Antibody variants against an Actinomycetes ferritin-like protein

Our target is a ferritin-like diiron domain-containing protein from Actinomycetes.

Here is its sequence: MATGETGFTDVEFDLISVQYHSLKAGHDYGQYVRDAENAGRDDIASFFREVMQQDSERAHRCHQYLGEIMSAKGGQPG

And here is the starting antibody Fv: VH: QVQLQQWGAGLLKPSETLSLTCAVYGGSLSGYYWSWIRQPPGKGLEWIGEINQFGIRNYNPSLKSRVTMSVDTSKNQFSLKVSSVTAADTAVYFCAREIMDPETSDVWGKGTTVTVSS VL: QSVLTQPPSASGTPGQRVSISCSGSSSDMEGALVWWYQQLPGTAPKLLIFFNSFRPSGVPDRFSGSKSGTSASLAISGLRSEDEADYYCAALLLDTPTWVFGTGTKVTVL

Computed backbone of the complex, before any changes:
Amino acid sequence: MATGETGFTDVEFDLISVQYHSLKAGHDYGQYVRDAENAGRDDIASFFREVMQQDSERAHRCHQYLGEIMSAKGGQPG
Amino acid sequence: QVQLQQWGAGLLKPSETLSLTCAVYGGSLSGYYWSWIRQPPGKGLEWIGEINQFGIRNYNPSLKSRVTMSVDTSKNQFSLKVSSVTAADTAVYFCAREIMDPETSDVWGKGTTVTVSS
Amino acid sequence: QSVLTQPPSASGTPGQRVSISCSGSSSDMEGALVWWYQQLPGTAPKLLIFFNSFRPSGVPDRFSGSKSGTSASLAISGLRSEDEADYYCAALLLDTPTWVFGTGTKVTVL
């Protein structure tokens, strides 16, 4: 449910959702790299490795922003 | 309303292959990961693995060498195989949809009891 | 092998607040996303919390979740007799990424 006061809950959800989907996509591309290598297309495999790196970086950046939001909320613990 | 039905052989001998199928009714496989989870009698839950509509798989590292999951989008079904079973594989096996938004209904199969005899 | 540890049991009287911890190594739990499940005897688990702290539609707001560092927590406020059940955390690990269930907590309402 939304918090109603600051919107931090909505942004928190959005960041976690992006983190979740980036992790799943990165895992998917790991399989795609292997498929491209098995087909003798190292150029396509290299492209998929690049996308995997971008997905991993995005997931970790979401985690960093989430840490900042938790600090701004006064570090409210579970 | 999305519902899951699951089936498969419930009584196995050691070294046989466990095979279970889960069918999705009232919704599509697309857009989600789908999991198998098991629970030995009197014990906790153990995640086995997950699969999406493209057949992308992710398995529990401790079971990975014996586990194979598959998906058949034309039948709206996904399946689990566990090879070389032993008594340690005796459990209730559940299929379930992975939830990542508040509007999607949590849905689990009712469970299939699998017993590996001695 | 990743392990998420929960207390084996917790108890309270009707109306009290019960908290259940879920902890693991920092390498596993840093950046992990946490789900919480309730399992009534003889039934499939039911989702209470996902994405660390969010409730799906239909889950009462007396269930709340939080995550801090290497630990996550489920709180049940206004404890009711129907809350007597087993509770499990499950984490999606940031770097692998794989799922790990916690060891489970039996909640008893006295």
């Amino acid at each position: 449910m939304a918090t109603g006061e600051t919107g931090f809950t909505d942004v928190e959800f959005d960041l976690i959702s992006v983190q979740y989907h980036s992790l799943k996509a990165g895992h998917d591309y790991g399989q795609y790299v292997r498929d491209a290598e098995n087909a003798g297309r190292d150029d396509i495999a290299s492209f998929f490795r690049e996308v995997m790196q971008q997905d991993s970086e995005r997931a970790h950046r979401c985690h960093q922003y989430l840490g900042e939001i938790m600090s701004a909320k006064g570090g409210q613990p579970g | 309303q999305v519902q899951l039905q699951q089936w498969g052989a419930g009584l196995l001998k050691p070294s046989e292959t466990l095979s279970l199928t889960c069918a999705v009714y009232g919704g599509s496989l697309s857009g989600y990961y789908w999991s198998w989870i098991r629970q030995p009698p009197g014990k906790g839950l153990e995640w086995i693995g997950e699969i999406n509509q493209f057949g992308i798989r992710n398995y529990n590292p401790s079971l990975k060498s014996r586990v194979t999951m598959s998906v058949d989008t034309s039948k709206n079904q996904f399946s689990l195989k566990v090879s070389s079973v032993t008594a340690a594989d005796t459990a209730v096996y559940f299929c379930a949809r992975e939830i990542m938004d508040p509007e999607t209904s949590d849905v689990w199969g009712k469970g299939t009891t699998v017993t590996v005899s001695s | 092998q990743s392990v998420l540890t929960q207390p084996p049991s917790a108890s309270g009287t009707p109306g009290q607040r019960v908290s259940i911890s879920c902890s693991g190594s920092s390498s596993d739990m840093e950046g992990a996303l946490v789900w919480w499940y309730q399992q009534l005897p003889g039934t499939a688990p039911k989702l209470l919390i996902f994405f660390n702290s969010f409730r799906p539609s239909g889950v009462p707001d007396r269930f709340s979740g939080s995550k801090s560092g290497t630990s996550a927590s489920l709180a049940i406020s206004g404890l009711r007799s129907e809350d007597e059940a087993d509770y499990y955390c499950a984490a999606l690990l940031l770097d692998t990424p794989t799922w790990v269930f916690g060891t489970g907590t039996k909640v008893t309402v006295l």

Nothing has been tested at the bench, so every structure and effect on binding is a model's prediction.

We begin with L:N52S, writing L: for the light chain, H: for the heavy chain and no prefix for the target, and numbering each sequentially. This CDR-L2 asparagine only grazes I16. The mutant is a poorer predicted binder, so the starting design remains the parent sequence. No reliable bound structure emerges, and so faint a contact does not explain the loss.

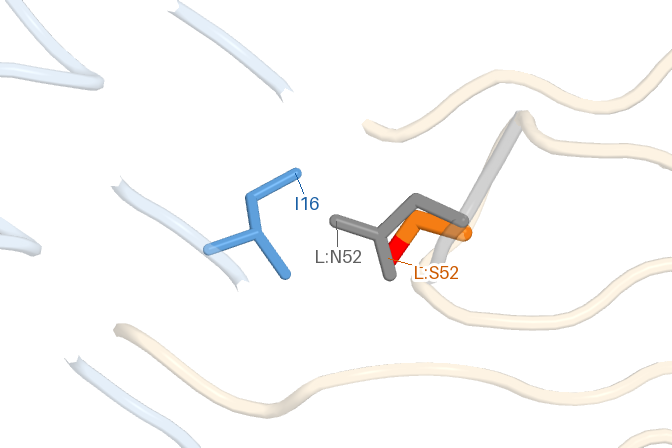
L:N52S beside I16, with the old side chain gray, the new one orange and the target blue. Throughout, dashed lines are the polar contacts of just the one model drawn; the text goes by what most predictions agree on, which may be fewer bonds.

Next we pair L:G31A with L:F51L. The CDR-L1 glycine makes a backbone hydrogen bond to Q19, and the CDR-L2 phenylalanine lies against F13, I16, S17 and Y20. Predicted affinity is far lower, and the antibody cannot be placed with confidence. The added methyl may crowd its loop, or leucine may cover the helix less well than a ring.

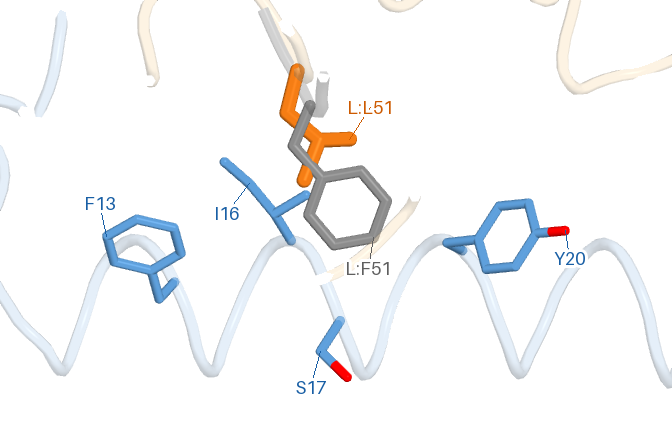
L:F51L with target residues F13, I16, S17 and Y20.

Now consider H:M100D with L:P97V. The CDR-H3 methionine touches Y20 and H21, and the CDR-L3 proline touches L23 and H27. Together the replacements are predicted to stabilize the complex, and both enter the parent sequence. Aspartate stays against Y20 and hydrogen-bonds to H21, while valine keeps L23. The new polar bond may outweigh lost contacts, including H:R57 with H27 and L:L94 with Q19, but we cannot credit either replacement alone.

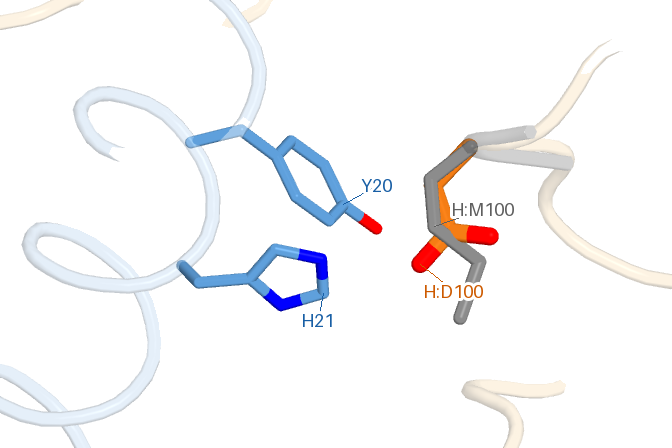
H:M100D with target residues Y20 and H21.

What about L:E30Y? This CDR-L1 glutamate hydrogen-bonds to H63. Predicted affinity is essentially unchanged, so we keep the parent sequence. Tyrosine rests against H60 and H63, apparently an even trade of a hydrogen bond for ring contacts.

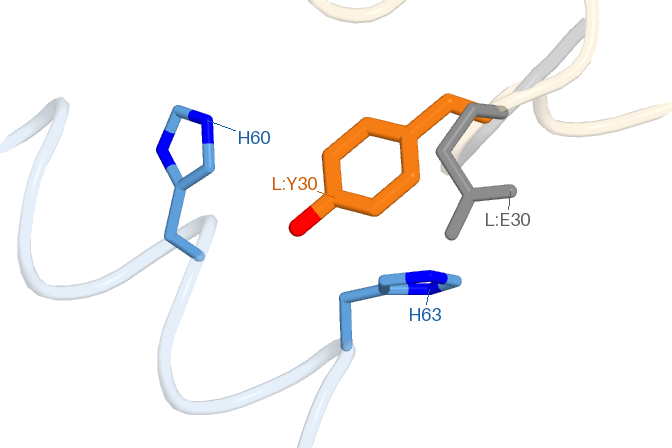
L:E30Y with the target's H60 and H63.

The next mutant combines L:F54M, at a CDR-L2 ring touching E12 and F13, with L:L92I, at a CDR-L3 leucine touching Y20. It is a much poorer predicted binder. Methionine meets M1 and F13, and isoleucine meets Y20 and K24. The heavy chain gains contacts with Q31 and M1, though H:E98 fits less closely against Y20. Losing a flat ring or branching nearer the backbone could spoil the fit, but the contacts hardly explain so large a drop.

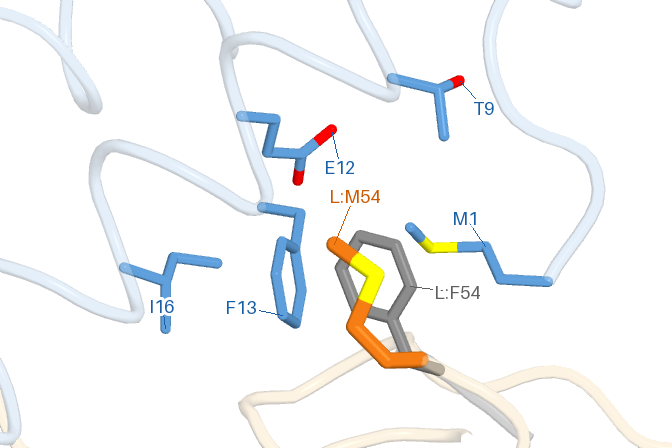
L:F54M with target residues M1, T9, E12, F13 and I16.

On the heavy chain, we try H:N58Y with H:E98I. The CDR-H2 asparagine touches and hydrogen-bonds to H27. The CDR-H3 glutamate does the same with Y20 and forms a salt bridge with K24. The pair is predicted to destabilize the complex. Tyrosine stays against H27 and adds hydrogen bonds to D28, but isoleucine finds no lasting partner. Losing the glutamate's polar interactions probably costs more than tyrosine returns.

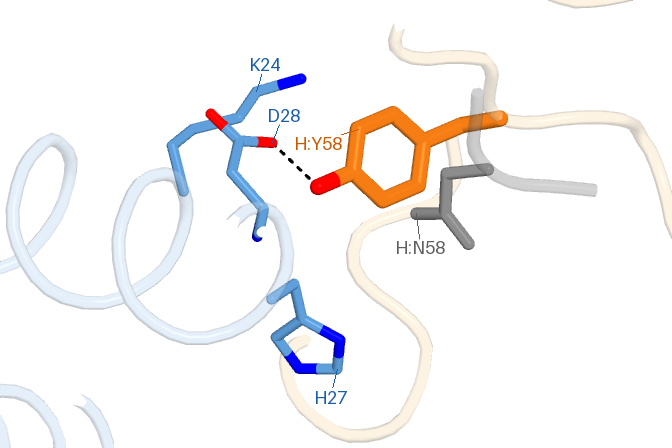
H:N58Y with target residues K24, H27 and D28.

H:E98W changes only that glutamate, the partner of Y20 and K24. Predicted affinity is lower. Tryptophan makes no persistent contact, and H:D100 loses its bond to H21, although H:P102 reaches M1. With isoleucine and tryptophan both failing to engage, this site seems to need charge and hydrogen bonding more than hydrophobic bulk.

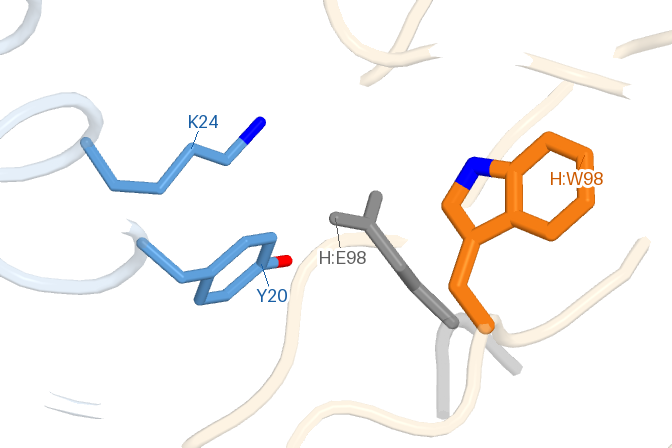
H:E98W with the target's Y20 and K24.

Here is L:G31H with L:F51L, again changing the glycine bonded to Q19 and the ring covering F13, I16, S17 and Y20. This is a far poorer predicted binder, with no trustworthy bound arrangement. Glycine may permit a backbone shape that alanine and histidine resist, but both mutants also carry the leucine, so the causes remain entangled.

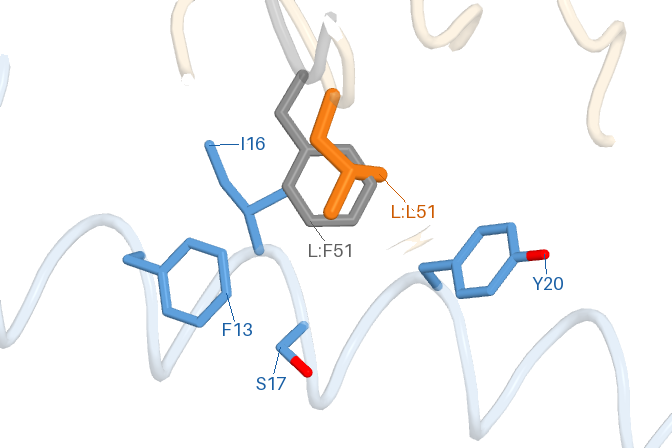
L:F51L in this mutant, with the target's F13, I16, S17 and Y20.

In CDR-L3, L:L94F replaces a leucine touching L23 and H60. Predicted affinity is higher, and this becomes the parent sequence. Phenylalanine keeps both neighbors and extends to Q19 and A59, while L:V97 gains K24. The broader ring probably fills the space between these helical stretches more completely.

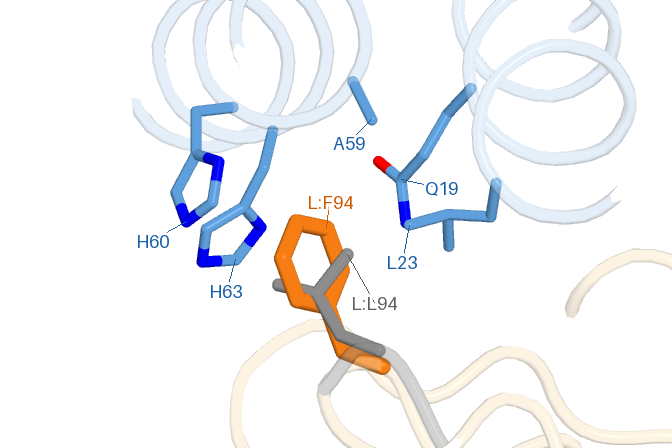
L:L94F with target residues Q19, L23, A59, H60 and H63.

We then combine L:R55F with L:V97K. The CDR-L2 arginine just brushes M1, while the valine now sits against L23, K24 and H27. The result is a poorer predicted binder. Phenylalanine has no stable contact, and lysine keeps L23 and H27 but loses K24. Repulsion between the lysines is plausible, although the other replacement may contribute.

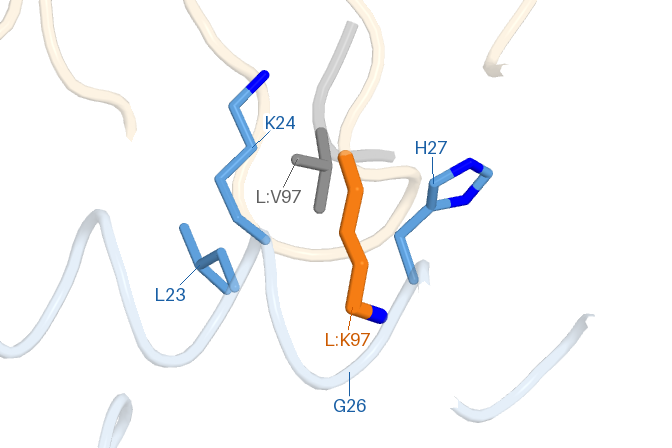
L:V97K with target residues L23, K24, G26 and H27.

L:E30D shortens the glutamate that hydrogen-bonds to H63. Predicted affinity holds about level, and the parent sequence stands. Aspartate makes the same bond, and elsewhere H:I56 picks up Y32. Either acid seems long enough to reach the histidine.

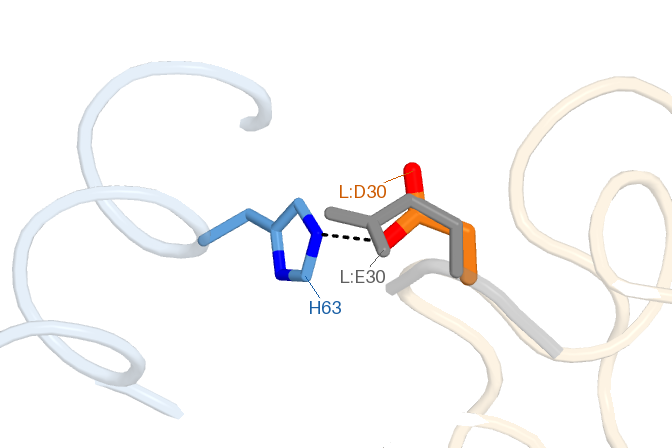
L:E30D beside the target's H63.

Now take H:R57A together with L:E30Y. The CDR-H2 arginine has no consistent target contact at this stage, and the glutamate bonds to H63. This mutant is a better predicted binder, and we carry both replacements forward. Alanine skims H27, tyrosine lies against H60 and H63 with a hydrogen bond to H60, and H:I56 gains Y32. Tyrosine alone is neutral in an earlier parent sequence, so the benefit may come from removing the arginine or from the combination in its new surroundings.

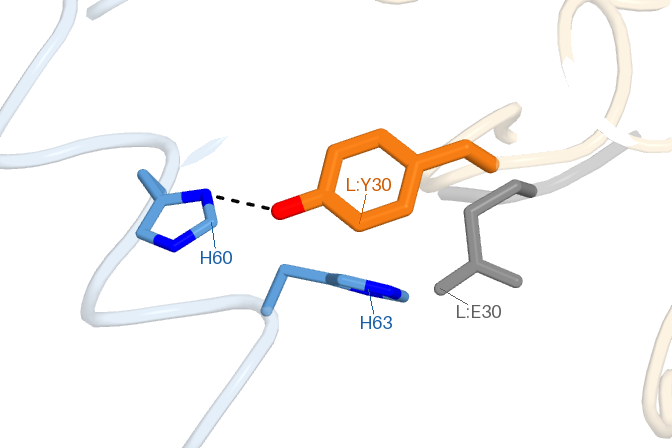
L:E30Y in this mutant, with the target's H60 and H63.

Also in CDR-H2, H:I56L changes an isoleucine touching D28 and Y32. It is a comparable predicted binder, and we keep isoleucine. Leucine touches both residues and Q31, suggesting that either branching pattern fits.

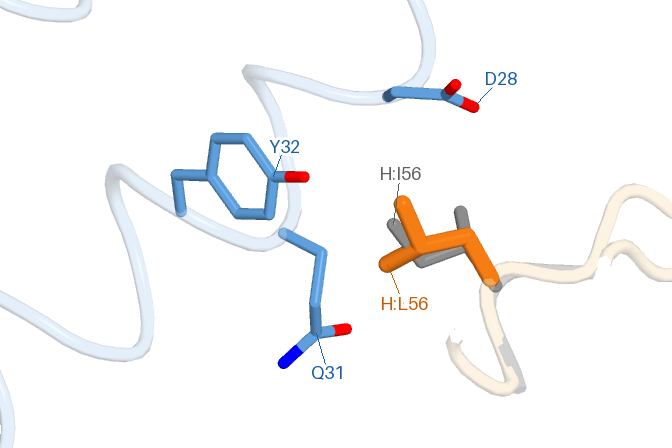
H:I56L with target residues D28, Q31 and Y32.

L:F51G changes the ring spanning F13, I16, S17 and Y20, this time on its own. The replacement is predicted to destabilize the complex. Glycine scarcely reaches I16, and L:F94 loses Q19. Other residues gain contacts, including a hydrogen bond from L:S53 to E12, but apparently cannot make up for the aromatic surface. The drop is milder than in the L:F51L pairs, hinting that changing L:G31 matters there, though the comparison is indirect.

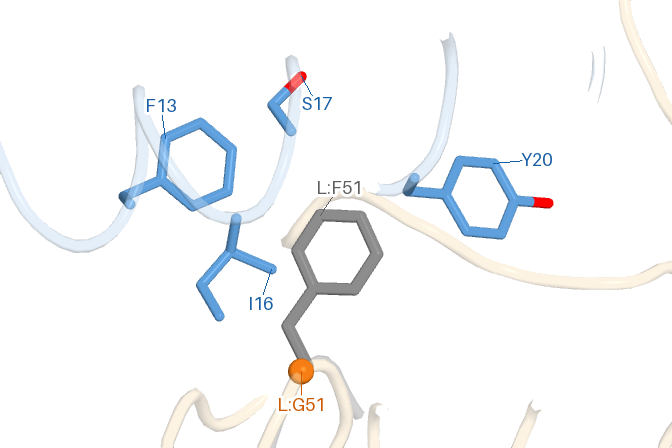
L:F51G with target residues F13, I16, S17 and Y20.

With L:Y30F, we take the hydroxyl off the tyrosine that touches H60 and H63 and hydrogen-bonds to H60. Predicted affinity is about the same, and tyrosine stays. Phenylalanine meets both histidines without the bond, so the hydroxyl probably contributes little.

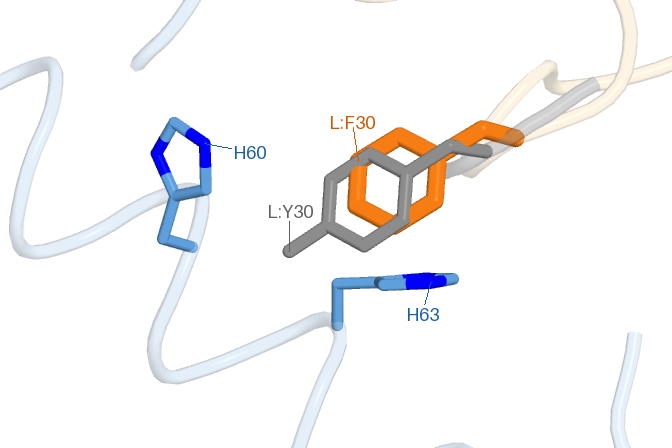
L:Y30F with the target's H60 and H63.

L:F94W enlarges the ring lying among Q19, L23, A59 and H60. The complex is predicted to be about as stable as before, so phenylalanine remains. Tryptophan adds H63 to those neighbors, while H:E98 loses its close fit against Y20. There seems to be room for a larger ring, but no net reward.

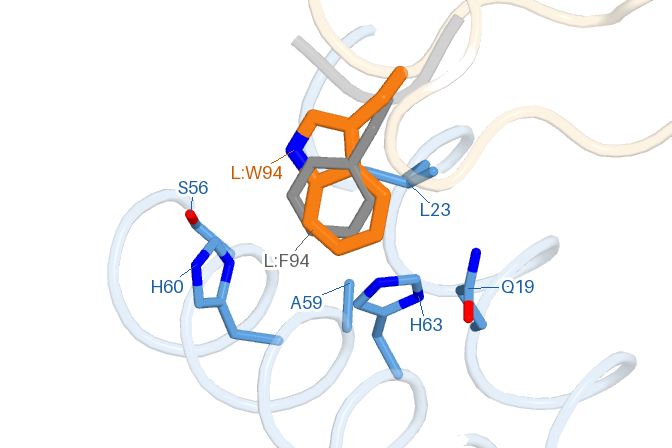
L:F94W with target residues Q19, L23, S56, A59, H60 and H63.

Next comes H:D100Q with L:F94H. The aspartate touches Y20 and bonds to H21, and the phenylalanine covers Q19, L23, A59 and H60. Predicted affinity is lower. Glutamine preserves the aspartate's contacts, whereas histidine retains only L23. That points toward the smaller, more polar ring, though losing the aspartate's charge could also matter.

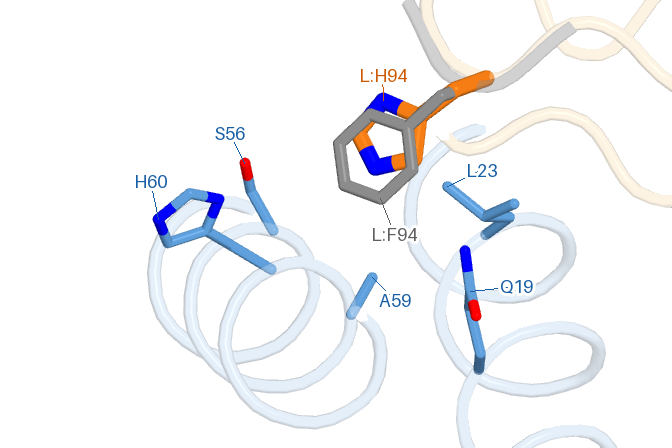
L:F94H with target residues Q19, L23, S56, A59 and H60.

In CDR-H1, H:Y33R replaces a tyrosine that leans on K24 and hydrogen-bonds to D28. It is predicted to stabilize the complex and joins the parent sequence. Arginine still lies along K24 and now forms a salt bridge with D28. Meanwhile L:L92 gains K24, H:I56 loses Y32, and H:E98 sits less snugly against Y20. The salt bridge probably outweighs repulsion from K24, whose charge is already paired with H:E50 and H:E98.

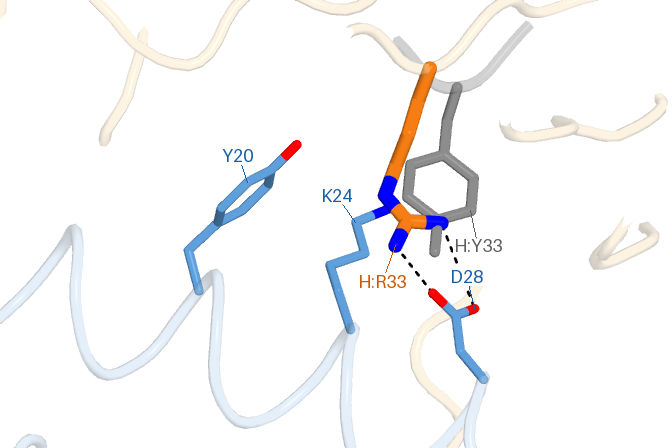
H:Y33R with target residues Y20, K24 and D28.

That mutant is our best overall, a far better predicted binder than the start, with a confidently modelled interface. It carries H:Y33R, H:R57A, H:M100D, L:E30Y, L:L94F and L:P97V.

Here is its sequence: VH: QVQLQQWGAGLLKPSETLSLTCAVYGGSLSGYRWSWIRQPPGKGLEWIGEINQFGIANYNPSLKSRVTMSVDTSKNQFSLKVSSVTAADTAVYFCAREIDDPETSDVWGKGTTVTVSS VL: QSVLTQPPSASGTPGQRVSISCSGSSSDMYGALVWWYQQLPGTAPKLLIFFNSFRPSGVPDRFSGSKSGTSASLAISGLRSEDEADYYCAALLFDTVTWVFGTGTKVTVL

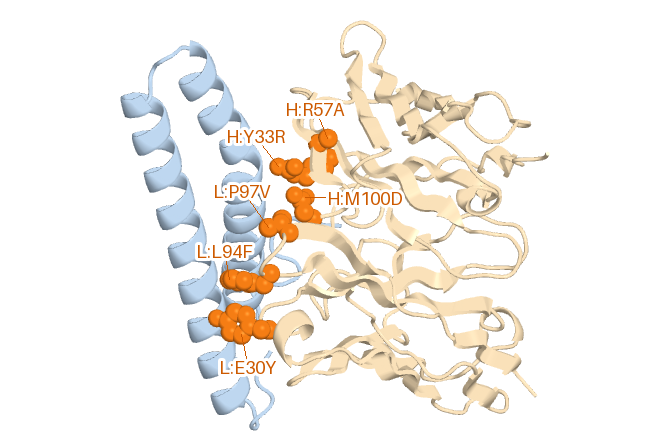
The final complex, with the target pale blue, the antibody pale orange and side chains that differ from the start as orange spheres.

So what does this target want? From the light chain, the predictions favor aromatic and hydrophobic cover: L:F51 along the helix from F13 to Y20, L:F50 and L:F54 against F13, and L:L33, L:W35 and L:L92 around Y20. They favor phenylalanine or tryptophan at L:94, between L23 and H60, while L:30 accepts an acid or a ring. From the heavy chain they favor polar partners: H:E50 and H:E98 for K24, arginine at H:33 for D28, and probably a side chain at H:100 that hydrogen-bonds to H21.

The predictions argue against hydrophobic bulk at H:98 and against stripping the ring from L:51. Less certainly, because the evidence comes from paired replacements, they also disfavor adding a side chain at L:G31, combining L:F54M with L:L92I, placing histidine at L:94, or putting a lysine at L:97 beside the target's K24.